Editing a nanobody against a lactose-specific phosphotransferase IIA component

The target was the lactose-specific phosphotransferase enzyme IIA component from Mycoplasmatota.

Target sequence: MENKIEQHCFEIISFSGGAKALFLEAVDLAMEFKFEEAAAKIKEGKDILKQGHQAHAELLTMDVNGEMPHMPLLLVHAEDQFMSSEDALTLANKTLKLMKVISEKLK

Starting nanobody, numbered sequentially along the chain: ELQLVESGGGLVQAGGSLTVSCAASGFIFSRYYIGWSRQAPGKERELVAYIERDGKTNYEDTVKGRFTISRDNAKNTLYLQMNSLKPEDTAMYYCARLTLLSGGKRYWGQGTQVTVSG

Modelled complex:
Amino acid sequence: MENKIEQHCFEIISFSGGAKALFLEAVDLAMEFKFEEAAAKIKEGKDILKQGHQAHAELLTMDVNGEMPHMPLLLVHAEDQFMSSEDALTLANKTLKLMKVISEKLK
Amino acid sequence: ELQLVESGGGLVQAGGSLTVSCAASGFIFSRYYIGWSRQAPGKERELVAYIERDGKTNYEDTVKGRFTISRDNAKNTLYLQMNSLKPEDTAMYYCARLTLLSGGKRYWGQGTQVTVSG
């Protein structure tokens, strides 16, 4: 039964997508100099992404053990969404830091 | 072509320390989770430790506190510092690029043997 692998994939996709949306909102807020709101969105997105991390770690362990002898398209999609969300988090943090520096220089 | 070359294994007494390393080429090293697996005779391969793209580290419970994984992205090199070695740590240690994007294809080197005596 591959039901567990499919469930993990859908969890990763859902949580990664939700987290990415929040990270992109945080970028918008940071660009408007709303730093506390941006930080709150980043924190909320990170908490959501945590829920996908455990499913992702489980799949990595199964892969190393040889328990996934083929890679269905759903699994590849889950991985690319997870990586995309991690990149969006990195960008949101860098944007927030940059806009704080700009704000100080404009004073 | 993708290559992973492990080195630094050897014979060490229980309680001793050893560092194994992995030289990587043929892919963008910094864009992937990279880790160590091991396989003891008669046992299944197990994921021992891995390091995420942002540097966060993850350890199997039996090695936590004794092993330290690190990566040097400038040198495309992964390290595993193993302290307080026990006979049950005896295994072939393999470096692995950890991604679900490979379509089931797995890339390992030939491994490096770590043998803990006494």

All structures and binding outcomes here were computed, and no affinity was measured to support them.

Round 1 paired T99V with R106D and was predicted to diminish binding. In the binder's CDR3, Thr99 had only grazed target Asp63 and Glu79, while Arg106 had formed a salt bridge with Asp63. The edited nanobody could not be placed reliably on the target. An aspartate facing Asp63 may have been repelled, but the two edits could not be separated. The starting design remained the parent sequence.

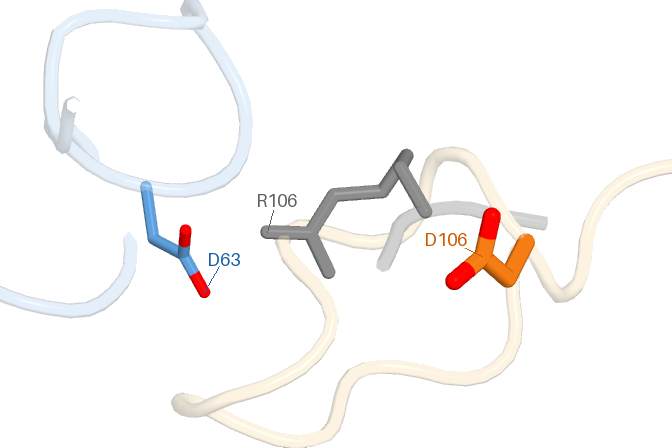
Binder edit R106D beside target Asp63, with the old side chain in gray, the new one in orange and the target in blue. These views use one predicted model apiece and draw its polar contacts as dashes; the text follows the consensus of the predictions, so the two can differ.

Round 2 tried Y50Q, which diminished predicted binding. The ring of Tyr50, in CDR2, had rested against target Leu60, and no dependable binding mode emerged with glutamine. A flexible, polar amide was probably a poor substitute for an aromatic face against leucine. Tyrosine stayed.

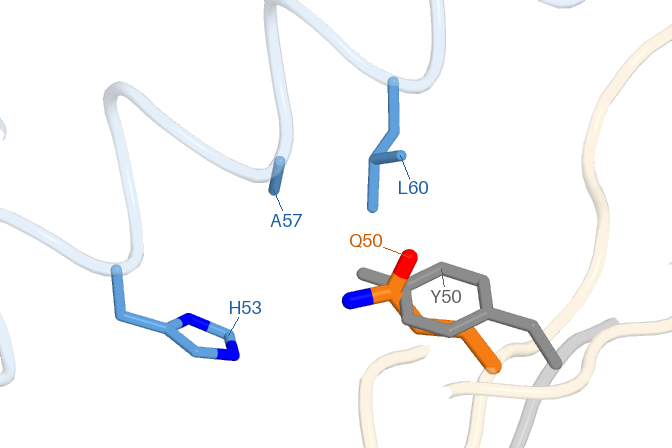
Binder edit Y50Q with target His53, Ala57 and Leu60.

In round 3, G104M was predicted to diminish binding and was dropped. Gly104 in CDR3 had just brushed target Met71. Methionine might have extended that hydrophobic contact, but the modelled complex became uncertain, suggesting that the loop needed the small size or backbone freedom of glycine.

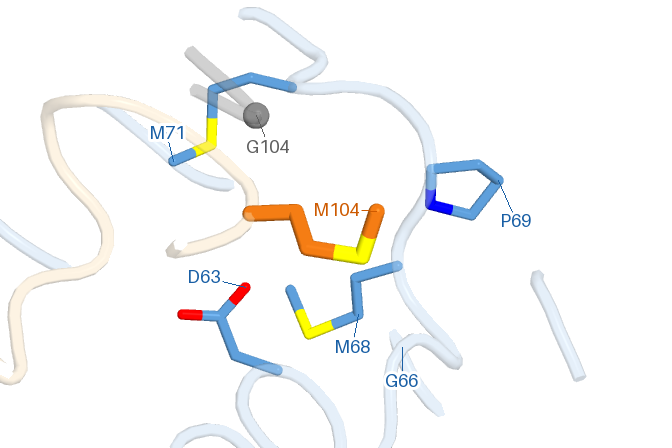
Binder edit G104M with target Asp63, Gly66, Met68, Pro69 and Met71.

Round 4 introduced L100I, which was predicted to boost binding. Leu100 in CDR3 had nestled among target Leu59, Leu60, Asp63, Leu75 and Glu79, with a backbone hydrogen bond to Glu79. Isoleucine gave up that bond and the Asp63 contact, kept the other packing and reached target His56. Nearby, binder Leu101 traded target Met83 for Met71 and Leu75, while binder Tyr33 picked up Met83. Since the two side chains are isomers, the gain probably came from shape, with branching closer to the backbone suiting this leucine-rich helical surface. This design became the parent sequence.

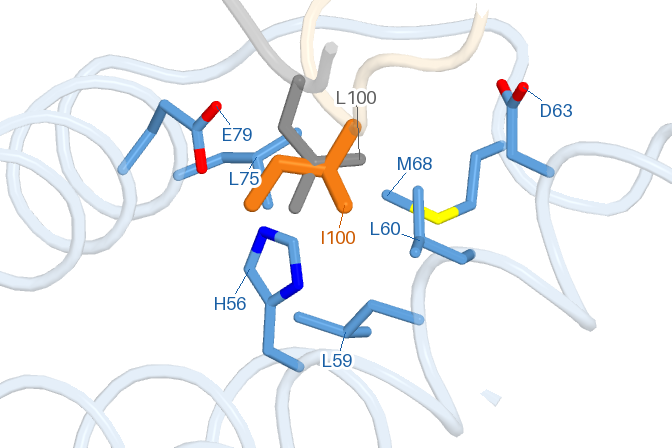
Binder edit L100I among target His56, Leu59, Leu60, Asp63, Leu75 and Glu79.

Round 5 combined E52D and S102Y, and predicted binding was greatly diminished. Glu52 in CDR2 had hydrogen-bonded to target His53 while lying near the like charge of target Glu86. Ser102 in CDR3 had hydrogen-bonded to target Asp63. The variant had no trustworthy placement and was discarded. The shorter aspartate may have fallen short of the histidine, or tyrosine may have been too large for the serine's site.

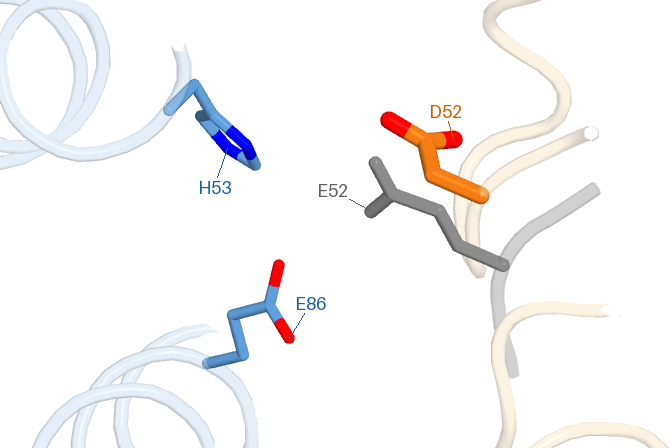
Binder edit E52D with target His53 and Glu86.

Y50L and G103S, in round 6, were predicted to diminish binding sharply. Binder Tyr50 had covered target Leu60, and Gly103 in CDR3 had skimmed the target loop at Met68, Pro69 and Met71. The new contacts could not be established. Leucine may have lacked the breadth of the ring, and serine may have constrained the loop. Neither was kept.

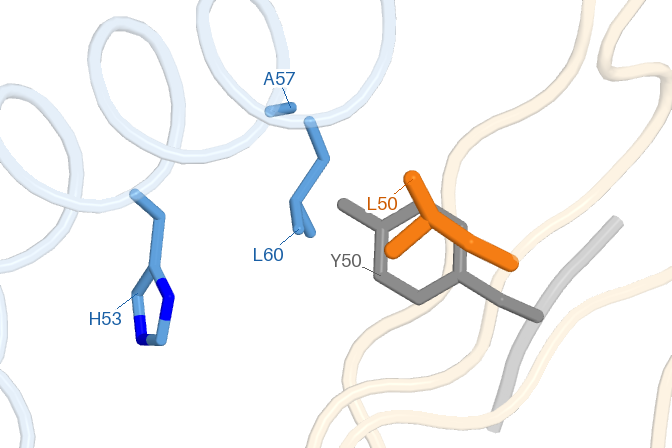
Binder edit Y50L with target His53, Ala57 and Leu60.

Round 7 made the single edit G103W, which strongly diminished modelled binding. Where binder Gly103 had passed lightly over the target loop, there was now a bulky indole, and no convincing complex was found. Crowding or lost flexibility seemed likely, and either would also fit the result with serine. The parent sequence was unchanged.

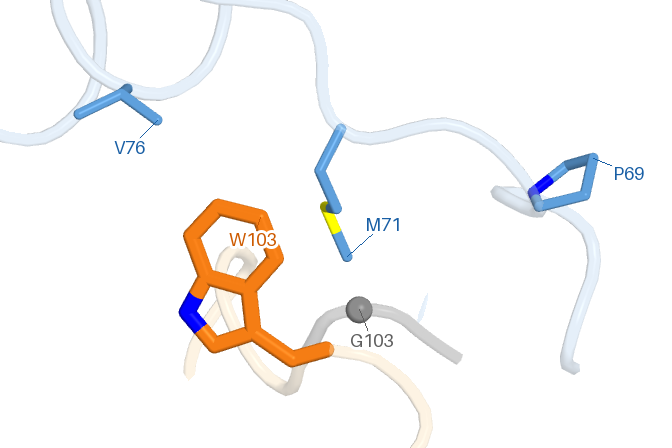
Binder edit G103W with target Pro69, Met71 and Val76.

With S102K in round 8, binding was predicted to diminish greatly. Binder Ser102 had offered a hydrogen bond to target Asp63. Lysine could in principle have made a salt bridge there, yet the nanobody's position became unclear. Together with the tyrosine variant, this suggested that a compact side chain mattered more than complementary charge. Serine was retained.

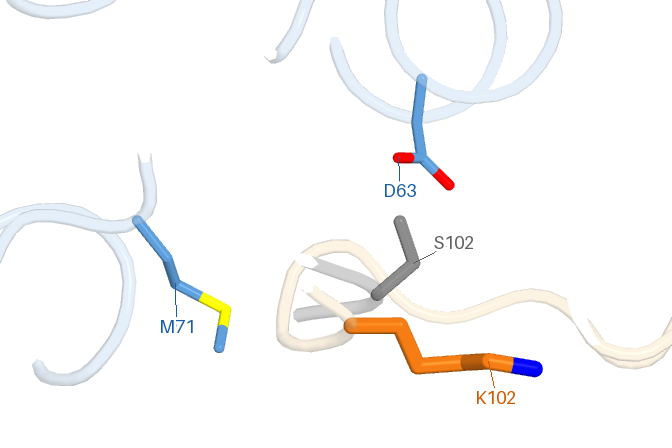
Binder edit S102K with target Asp63 and Met71.

Round 9 brought I28L and R106K, which together boosted predicted binding. Binder position 28, in CDR1, had no lasting contact with the target before or after. Binder Arg106 had made a salt bridge with target Asp63, whereas Lys106 had no stable partner. The contacts did not explain the gain, although they showed that this salt bridge was dispensable. Both edits entered the parent sequence.

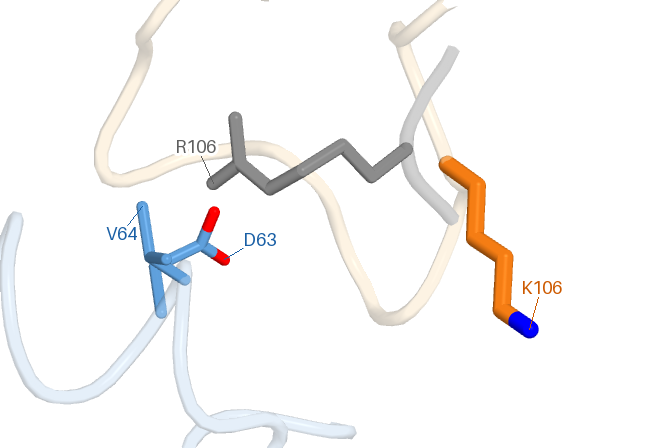
Binder edit R106K with target Asp63 and Val64.

In round 10, G104S was predicted to diminish binding. Binder Gly104 had lightly touched target Met68 and Pro69, and serine maintained neither contact. Both a small polar residue and a larger hydrophobic one had now done worse here, which pointed to a need for glycine itself. The edit was set aside.

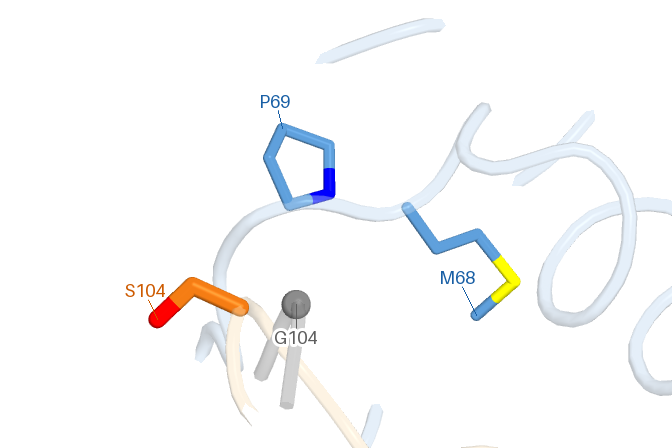
Binder edit G104S with target Met68 and Pro69.

Round 11 joined T99S to I100L, greatly diminishing predicted binding. Binder Ser99 kept threonine's faint contacts with target Leu60, Asp63 and Glu79. Binder Leu100 regained its backbone hydrogen bond to target Glu79 but lost His56. Binder Tyr33 also let go of target Met83, and binder Leu101 of target Met71 and Leu75. This largely undid the packing of round 4 and so implicated the leucine, though T99S may have added to the loss. Neither edit went forward.

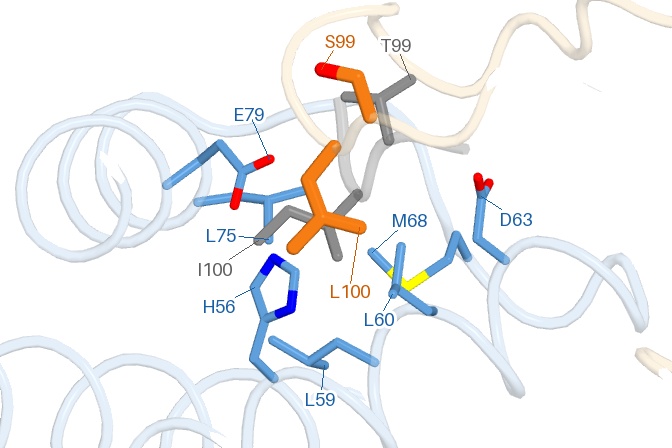
Binder edits I100L and T99S with target His56, Leu59, Leu60, Asp63, Leu75 and Glu79.

R53Y and L101K, in round 12, were predicted to diminish binding severely. Arg53 in CDR2 had formed salt bridges with target Glu86 and Asp87, lain against Met83 and hydrogen-bonded to its backbone. Binder Leu101 had fitted against target Met71, Leu75, Val76 and Glu79. The variant gave no reliable complex and was rejected. Either edit could have been responsible, since one removed a positive charge from an acidic patch and the other brought a charge to a mostly hydrophobic one.

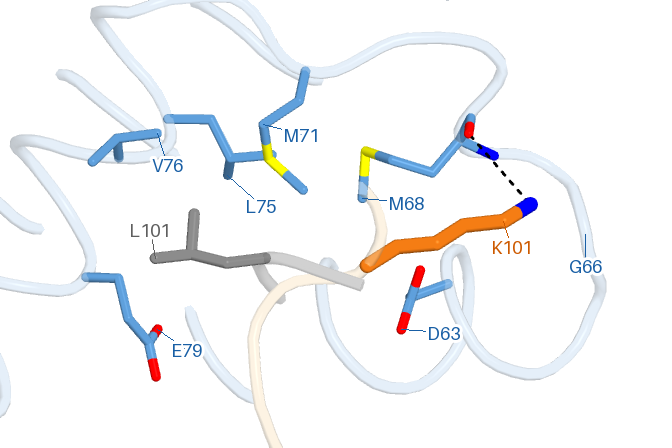
Binder edit L101K with target Asp63, Met68, Met71, Leu75, Val76 and Glu79.

Round 13 tested E52R with K56T, and the pair was predicted to boost binding. Binder Glu52 had both leaned on and hydrogen-bonded to target His53, close to the negative charge of target Glu86. Arg52 kept the packing and shed both the hydrogen bond and the like-charge pairing. Also in CDR2, Lys56 had grazed target His53, while Thr56 made no persistent contact. Relief of repulsion was a plausible cause, although neither edit was tested alone. Both were carried into the parent sequence.

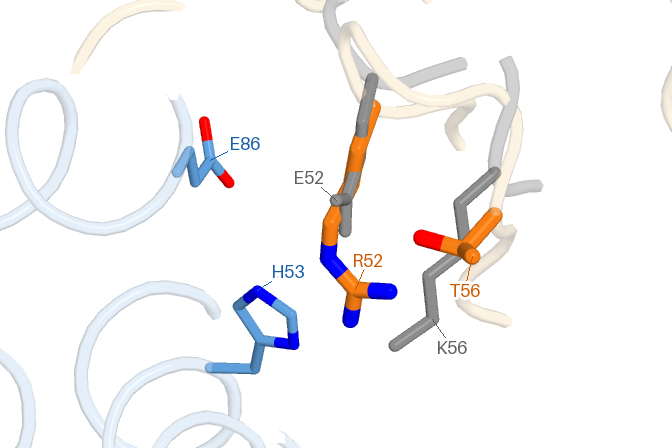
Binder edits E52R and K56T with target His53 and Glu86.

Round 14 coupled I34L with I100L and diminished predicted binding. Position 34 in CDR1 had no steady partner on the target in either form. Binder Leu100 again lost target His56, while recovering the Asp63 contact and the backbone bond to Glu79, and binder Lys106 gained a salt bridge with Asp63. However, binder Leu101 lost target Leu75, binder Ser102 lost its hydrogen bond to Asp63, and a backbone-to-backbone hydrogen bond between binder Gly104 and target Met68 disappeared. The new polar contacts apparently did not repay a poorer seating of CDR3, and the parent sequence stood.

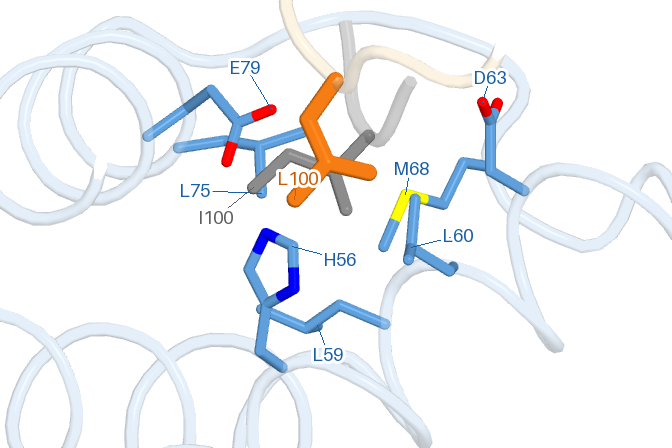
Binder edit I100L with target His56, Leu59, Leu60, Asp63, Met68, Leu75 and Glu79.

In round 15, R52D and I100L were predicted to diminish binding by a wide margin. Binder Arg52 had lain against target His53, and binder Ile100 against target His56 and the neighboring leucines. The new arrangement was too uncertain to interpret. Aspartate presumably restored the repulsion near target Glu86, adding to the cost already seen for leucine. Both edits were dropped.

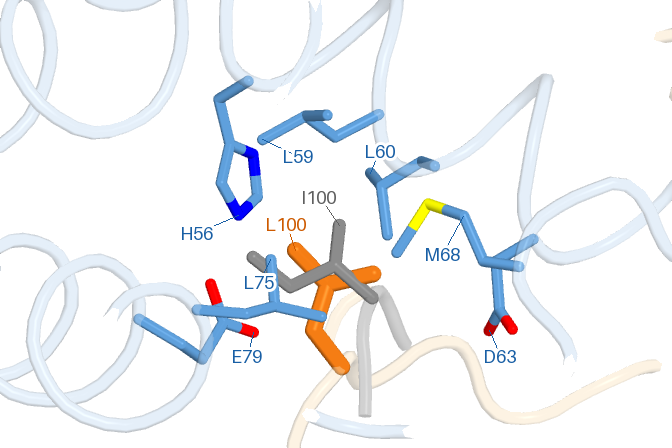
Binder edit I100L among target His56, Leu59, Leu60, Leu75 and Glu79.

Round 16 made Y33H and R52Q, which greatly diminished computed binding. Tyr33 in CDR1 had spanned target His56, Leu60, Phe82 and Glu86 and hydrogen-bonded to Glu86. The smaller histidine only brushed target His56, Glu79, Phe82 and Glu86. Binder Gln52 kept arginine's packing against target His53 and added hydrogen bonds to His53 and Glu86, but binder Asp54 now lay near the like charge of Glu86. Lost aromatic packing and new repulsion may have outweighed those bonds, though the edits were not separated. Neither was kept.

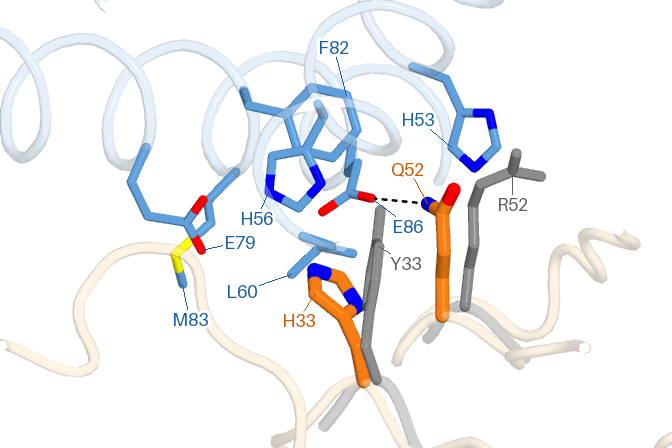
Binder edits Y33H and R52Q with target His53, His56, Leu60, Glu79, Phe82 and Glu86.

The best design was the one from round 13, carrying I28L, E52R, K56T, L100I and R106K. Together these edits were predicted to boost binding greatly over the start, with moderate confidence in the modelled interface.

Final sequence: ELQLVESGGGLVQAGGSLTVSCAASGFLFSRYYIGWSRQAPGKERELVAYIRRDGTTNYEDTVKGRFTISRDNAKNTLYLQMNSLKPEDTAMYYCARLTILSGGKKYWGQGTQVTVSG

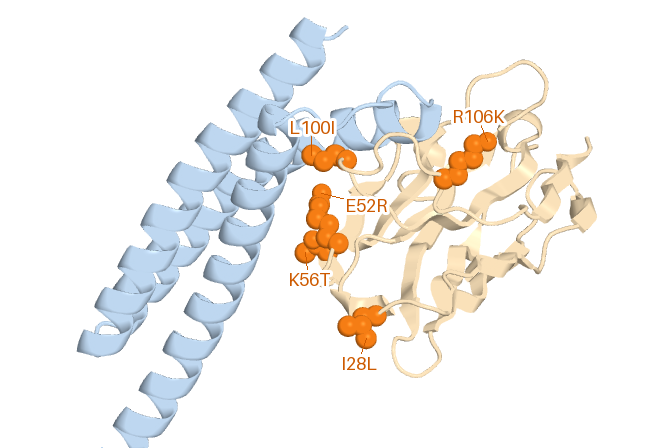
The whole final complex, with the target in pale blue, the binder in pale orange and the side chains that differ from the start as orange spheres.

Overall, the predictions favored a closely fitted CDR3. Binder position 100 did best with isoleucine, set against target His56, Leu59, Leu60, Leu75 and Glu79, while binder Leu101 covered the hydrophobic target residues Met71, Leu75 and Val76. Small residues were preferred after them, with serine at 102 bonding to target Asp63 and glycines at 103 and 104 running beside the target loop around Met68.

Outside CDR3, the favored design placed binder Tyr33 and Tyr50 against target Leu60, binder Arg52 against target His53, and binder Arg53 at the acidic target pair Glu86 and Asp87. The evidence for binder positions 33, 52, 53 and 101 came only from paired edits. The predictions argued against acidic residues at binder positions 52 and 106, larger side chains at 102 to 104, a charge at 101 and replacement of either tyrosine. They also gave no reason to trade good packing for an extra hydrogen bond or salt bridge.